# Designing a minibinder for an HPr family phosphocarrier protein

Target, an HPr family phosphocarrier protein from Propionibacteriaceae: MMSRTVVVADPQGVHAMLVHELCQTADEYSSSVWILTQGNRSSLARAVELLALGIRSGTPVKVVADGIDEAEALAAVCALLEFAP

Starting design, a 93-residue minibinder: SKAIFKAFIQLLKEYKEALEKGELSIEEVSKQLRKDILSMKPEDLAEIAEELDPEGKEEFFKLIKELAKGASPEDMKEELERLLDILEKYEEQ

Structure prediction before any mutation:
């Protein structure tokens, strides 16, 4: 199990298009991926739940990946969050 | 307290727009929408349904059931639009 804290770079925060990209990217790996922010948790397997968190630009989030490909999954998801489009 | 409700509507609108712009195919949206619905907790679906009147609630669960099956991608677009029609009535006061 690996984790990394990143700051959400997208000016619109974790909006619907980014949620879609995050969930699709996480699905490419066998590892489970979730985020922790402001006392809340959401699996990247549940798009509606993730979108409902209303995560804003500049918010620190902890990304957690657990599985055989956890290092790759963590890196891919963190890149989507910390680099603005 | 309406965060799940609004998030679900926002996702449905995104899919409808992507279909209209040709950014995603009917098959791609059908697969993704089915996956989004199947991944939702029963209590989140119930929370959405509680915002609706009795007729709307009945039709909501019928549409959710059909979309979760994903048997006919061609039917998905009409089901998505009907679902939005039901839900958008209660999005704003």
């Amino acid at each position: 199990m690996m984790s990394r804290t990143v700051v959400v770079a997208d000016p619109q925060g974790v909006h619907a298009m980014l949620v879609h990209e995050l969930c699709q990217t996480a699905d490419e790996y066998s590892s489970s991926v979730w985020i922790l922010t402001q006392g809340n948790r959401s699996s990247l397997a549940r798009a509606v739940e993730l979108l409902a968190l209303g995560i804003r630009s500049g918010t620190p989030v902890k990304v957690v990946a657990d599985g055989i490909d956890e290092a790759e999954a963590l890196a891919a998801v963190c890149a989507l969050l910390e680099f603005a489009p | 307290s309406k965060a799940i409700f609004k998030a679900f509507i926002q996702l449905l609108k995104e899919y409808k727009e992507a279909l209209e712009k040709g950014e995603l195919s009917i098959e791609e949206v059908s697969k993704q929408l089915r996956k989004d619905i199947l991944s939702m907790k029963p209590e989140d679906l119930a929370e959405i349904a509680e915002e609706l009147d009795p007729e709307g609630k009945e039709e909501f669960f019928k549409l959710i059931k059909e979309l979760a099956k994903g048997a006919s991608p061609e039917d998905m677009k009409e089901e998505l639009e009907r679902l939005l029609d039901i839900l958008e009535k209660y999005e704003e006061q």

The site centres on a hydrophobic helical patch, target A47, V48, L51 and A52, bordered by the target's charged R46 and E49. Binder helix 1 lies across this patch and reaches target A16. Helix 2 meets target H20 and D27, while the following loop and helix 3 face the charged border.

All structures and binding outcomes here are computed, not measured. Each round mutates the working design, the best binder so far.

## Round 1

Problem: What does K41→W do in the binder's loop?

Solution: Predicted affinity decreases, and K41 stays. Tryptophan still rests against target R46, without the like-charge repulsion, but cannot form lysine's salt bridge to target E49. That loss may outweigh the relief.

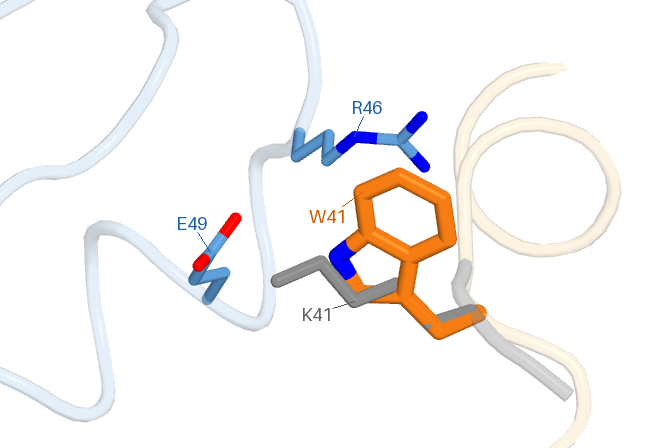
K41→W beside target R46 and E49, with the old side chain gray, the new one orange and target residues blue. Here and below, any dashes link polar atoms that lie close in one sampled model; only those that persist from model to model count as bonds in the text.

## Round 2

Problem: How do A3→R in helix 1 and D44→S in helix 3 fare together?

Solution: The variant is predicted to bind far more tightly and becomes the working design. Where alanine only grazes target A52, arginine lies against it and hydrogen-bonds to the backbone of target L53. Serine replaces a negative charge near target E49 with a hydrogen bond. Binder K41 also trades its salt bridge to E49 for a backbone hydrogen bond. Either mutation, or both, could supply the gain.

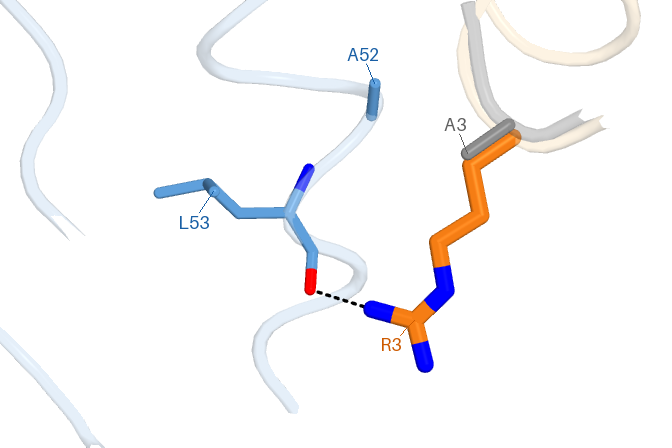
A3→R with target A52 and L53.

## Round 3

Problem: What follows from M40→Y in the loop?

Solution: The binder is much less likely to bind, by the model, so M40 remains. Methionine sits against target V48, whereas the tyrosine variant cannot be placed reliably. A rigid ring may fit poorly where a flexible chain adapts.

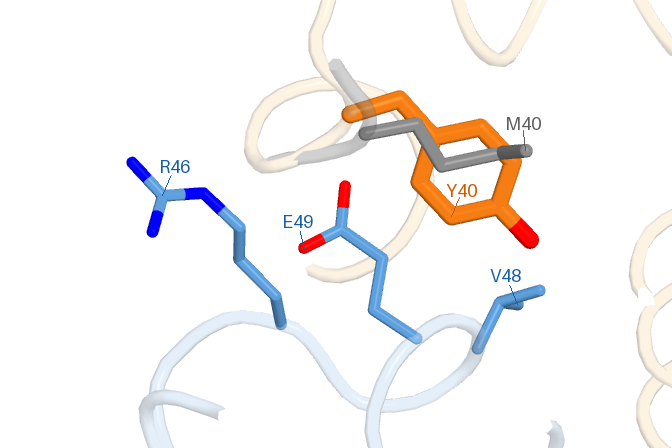
M40→Y with target R46, V48 and E49.

## Round 4

Problem: What is the effect of R3→K with S44→A?

Solution: The predicted effect is strongly negative, and neither is kept. Lysine retains the charge but only brushes target A52 and loses the hydrogen bond to target L53. Alanine has no hydroxyl to offer target E49.

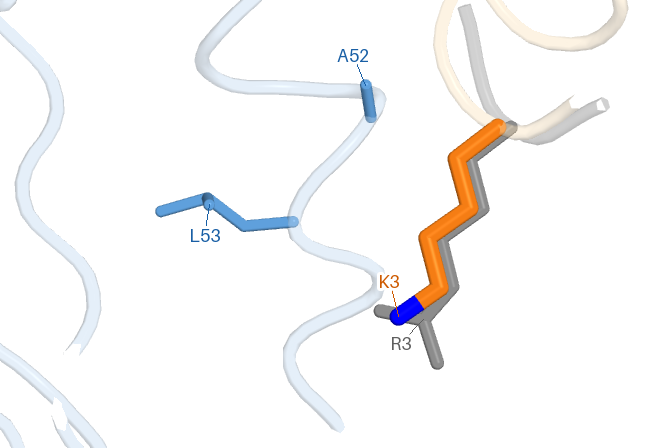
R3→K with target A52 and L53.

## Round 5

Problem: What about A7→Y in helix 1 with K35→V in helix 2?

Solution: The pair is predicted to be very harmful and is discarded. Binder A7 nestles against target L51 and A52, and K35 forms a salt bridge with target D27. The variant has no dependable bound arrangement, so crowding and charge loss are only possible explanations.

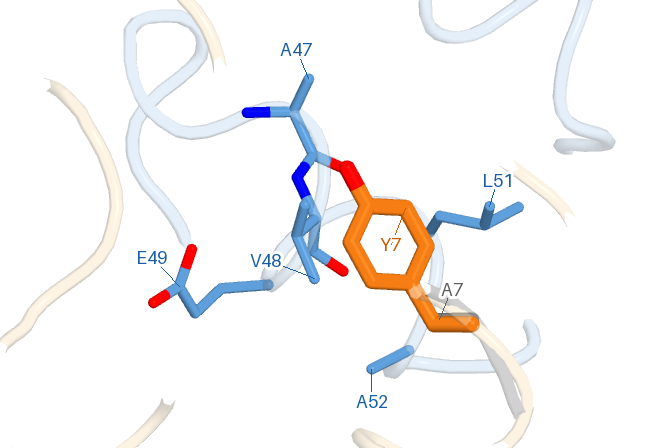
A7→Y laid onto the earlier design's pose, with target A47, V48, E49, L51 and A52.

## Round 6

Problem: How does R3→K do alongside K41→S?

Solution: This variant is predicted to bind more weakly and is set aside. Position 3 again loses its hold on target A52 and L53. S41 keeps the backbone hydrogen bond to target E49 but no longer lies along target R46.

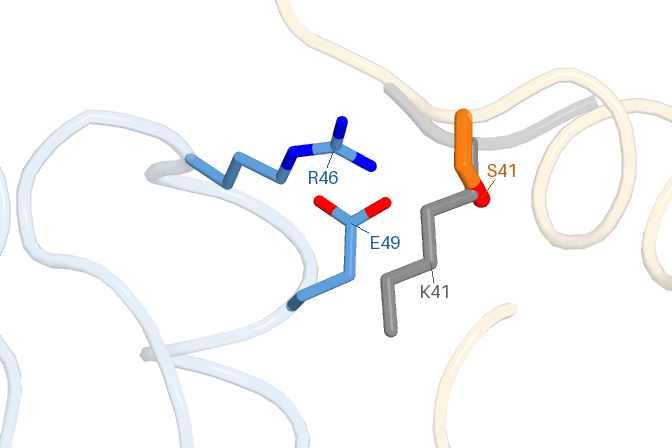
K41→S with target R46 and E49.

## Round 7

Problem: What does A7→I do on its own?

Solution: Predicted affinity decreases sharply, so alanine stays. Isoleucine still meets target L51 and A52, but binder I4 shifts from target A52 to V48, and binder E14 leaves target A16. The extra bulk may displace helix 1.

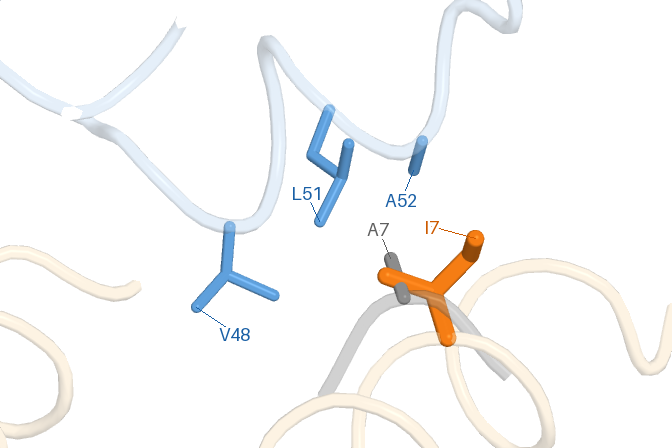
A7→I with target V48, L51 and A52.

## Round 8

Problem: How does A7→Y fare with binder K35 left in place?

Solution: By the model, it is far less likely to bind, and it is dropped. The ring covers target L51 and A52 and reaches G54, while binder Y15 gains a hydrogen bond to target H20. Wider contact need not mean a better fit: position 7 seems to have little room.

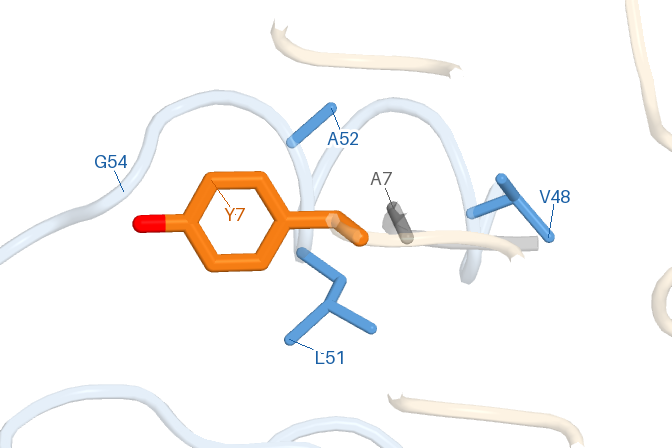
A7→Y with target V48, L51, A52 and G54.

## Round 9

Problem: What comes of L11→F in helix 1 with M40→R?

Solution: The predicted effect is heavily negative, leaving the working design unchanged. Both original side chains contact target V48, and the variant finds no convincing placement. Added bulk or charge beside this hydrophobic residue may be responsible.

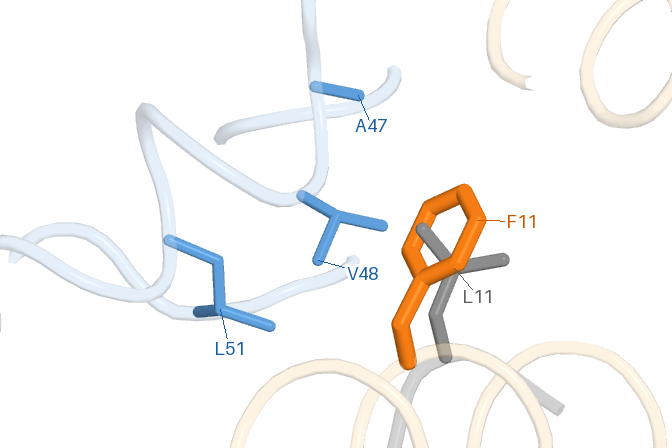
L11→F with target A47, V48 and L51.

## Round 10

Problem: What does D36→A do in helix 2?

Solution: It is predicted to be helpful and joins the working design. Either side chain only skims target A47, so direct contact does not explain the gain. Removing a charge beside the hydrophobic patch may help, as may binder Y15, which now leans on target H20 and hydrogen-bonds to it.

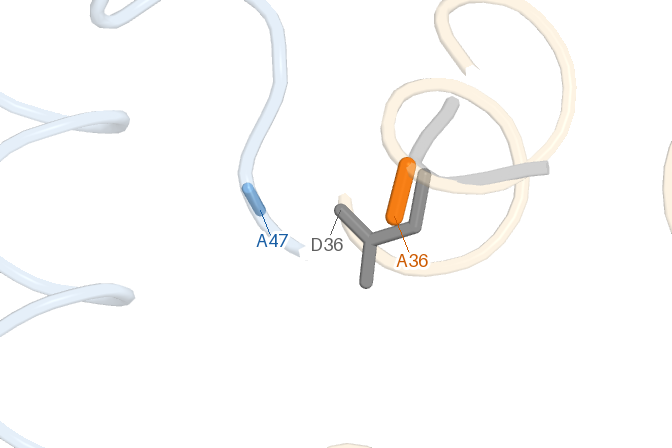
D36→A with target A47.

## Round 11

Problem: What happens with R3→N and S44→K?

Solution: The binder is predicted to bind much more weakly, and both are rejected. R3 touches target A52 and L53 only lightly in the current model, and asparagine merely brushes A52. Lysine rests against target E49 but lacks serine's hydrogen bond and forms no salt bridge, despite the opposite charges.

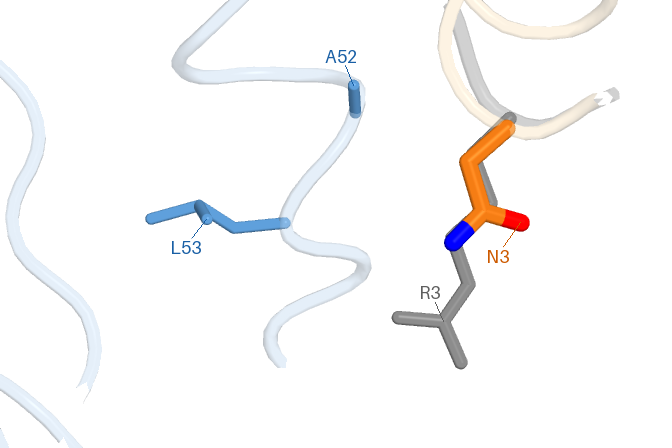
R3→N with target A52 and L53.

## Round 12

Problem: How does R3→T combine with the loop mutation L24→R?

Solution: Predicted affinity decreases, so neither carries forward. Threonine settles against target A52, and R24 reaches target M17 and H20, where leucine scarcely meets H20. However, binder Y15 loses its hold on H20 and binder S39 stops packing against target R46, which may offset those gains.

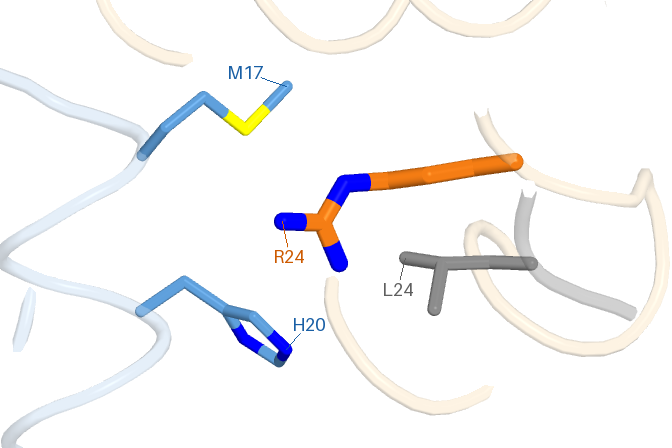
L24→R with target M17 and H20.

## Round 13

Problem: What do L11→I and K35→N do together?

Solution: They are predicted to be very harmful and are not kept. Isoleucine sits more closely than leucine against target A47, V48 and L51, but asparagine gives up the salt bridge to target D27 and finds no lasting partner. Binder Q32 also leaves target H20. The lost bridge is a plausible cause, though it is not isolated.

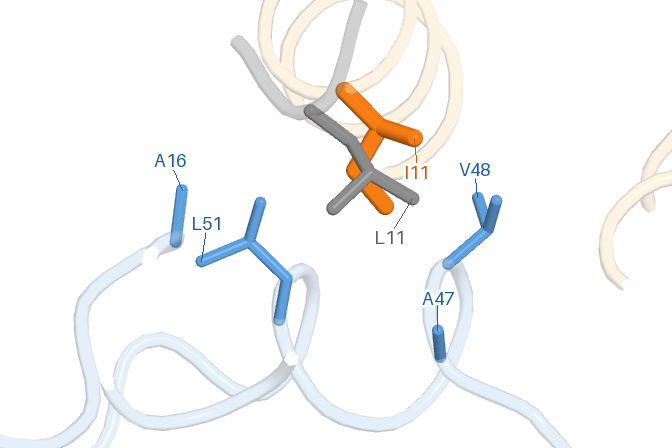
L11→I with target A16, A47, V48 and L51.

## Round 14

Problem: What if the loop takes both M40→S and K41→V?

Solution: The model makes binding much less likely, so the loop stays as it is. Valine preserves lysine's contacts with target R46 and E49, whereas serine hardly reaches target V48. This suggests that losing methionine's hydrophobic cover matters, although both mutations may contribute.

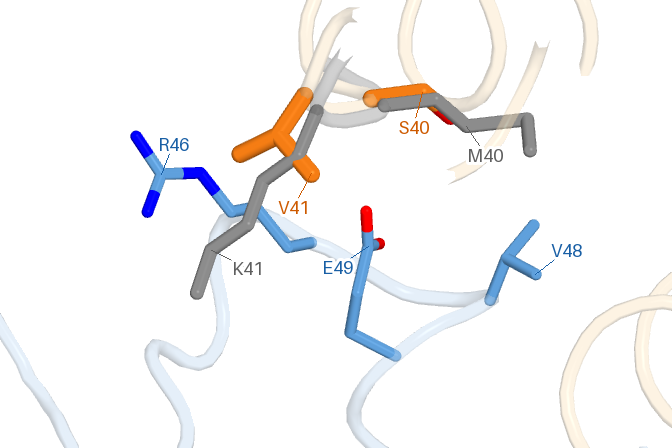
M40→S and K41→V with target R46, V48 and E49.

## Round 15

Problem: How does Q32→E in helix 2 fare with K41→S?

Solution: Predicted affinity decreases steeply, and the pair is dropped. Glutamate meets target H20 as glutamine does, while S41 again loses contact with target R46. That loss or the more negative charge may be to blame, but the contacts hardly explain so large a fall.

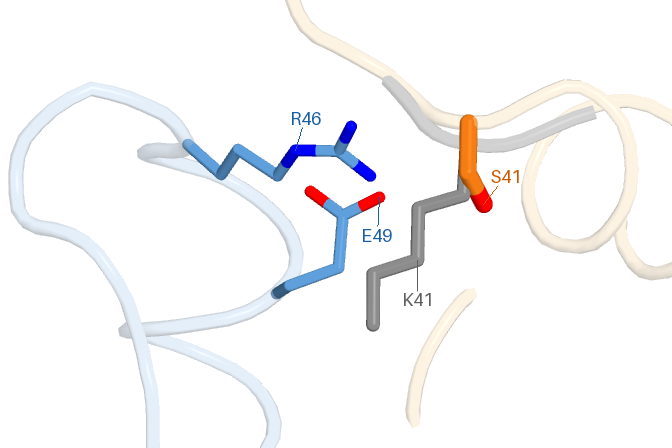
K41→S with target R46 and E49.

## Round 16

Problem: What is the effect of A7→L?

Solution: The predicted effect is strongly negative, and A7 remains. Leucine contacts target L51 and A52, but binder I4 slides off target E49 and A52 onto V48. As with isoleucine and tyrosine, the larger side chain probably keeps the helix from seating closely.

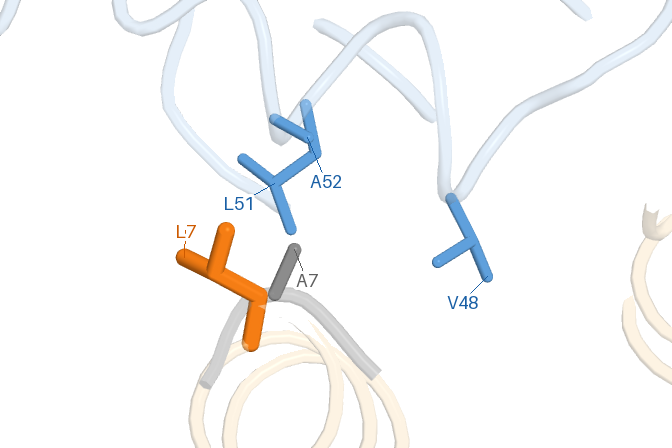
A7→L with target V48, L51 and A52.

## Round 17

Problem: What follows from I4→L in helix 1 with Q32→M?

Solution: Predicted affinity increases, and both enter the working design. Their partners are unchanged: target E49 and A52 for L4, target H20 for M32. Elsewhere, binder Q10 meets target L51 and binder E14 hydrogen-bonds to the backbone of target A16 and M17, though binder Y15 leaves H20. The pair may seat helix 1 better.

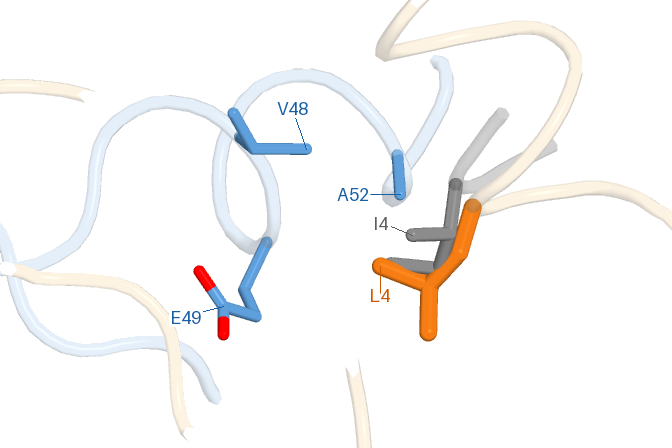
I4→L with target V48, E49 and A52.

## Round 18

Problem: What do L4→Y and E14→K do in helix 1?

Solution: The variant is predicted to bind far more weakly and is discarded. Tyrosine keeps contact with target E49 and A52. Lysine lies against target A16 and M17 but cannot accept hydrogen bonds from their backbone as glutamate can, and it loses target H15. This may explain the decline, though tyrosine's bulk could share the blame.

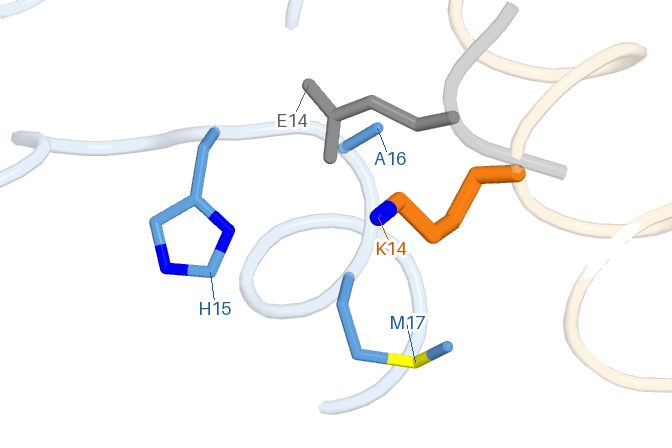
E14→K with target H15, A16 and M17.

## The final design

The best design comes from round 17. It carries A3→R, I4→L, Q32→M, D36→A and D44→S, and is predicted to bind far more tightly than the start, with a confidently modelled interface.

Final sequence: SKRLFKAFIQLLKEYKEALEKGELSIEEVSKMLRKAILSMKPESLAEIAEELDPEGKEEFFKLIKELAKGASPEDMKEELERLLDILEKYEEQ

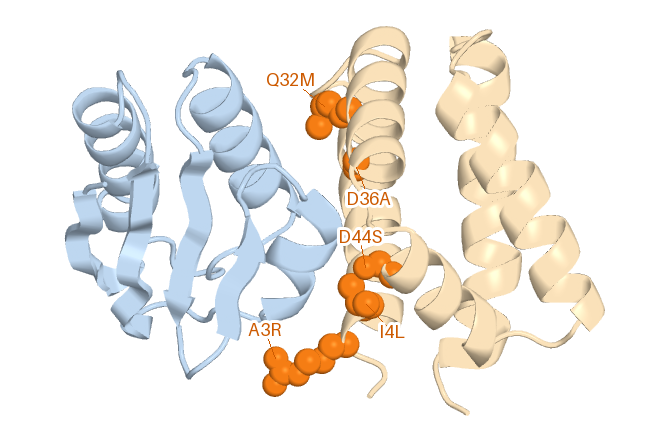
The final complex, with the target pale blue, the binder pale orange and side chains that differ from the start as orange spheres.

## What this target wants from a binder

At the hydrophobic centre, the predictions favor a small alanine at binder position 7, against target L51 and A52, and a flexible methionine at 40, against target V48. Single mutations argue against larger residues at 7 and tyrosine at 40, and for alanine over aspartate at 36. Leucine at 4 and methionine at 32 are favored as a pair.

Around the edge, the predictions favor lysine at 41, spanning target R46 and E49. On the evidence of paired mutations, they also favor arginine at 3 for the backbone of target L53, glutamate at 14 for the backbone of target A16 and M17, lysine at 35 for target D27, and serine at 44 for target E49. The things to avoid appear to be crowding the centre, placing a negative charge beside target E49, and giving up these polar partners for extra packing.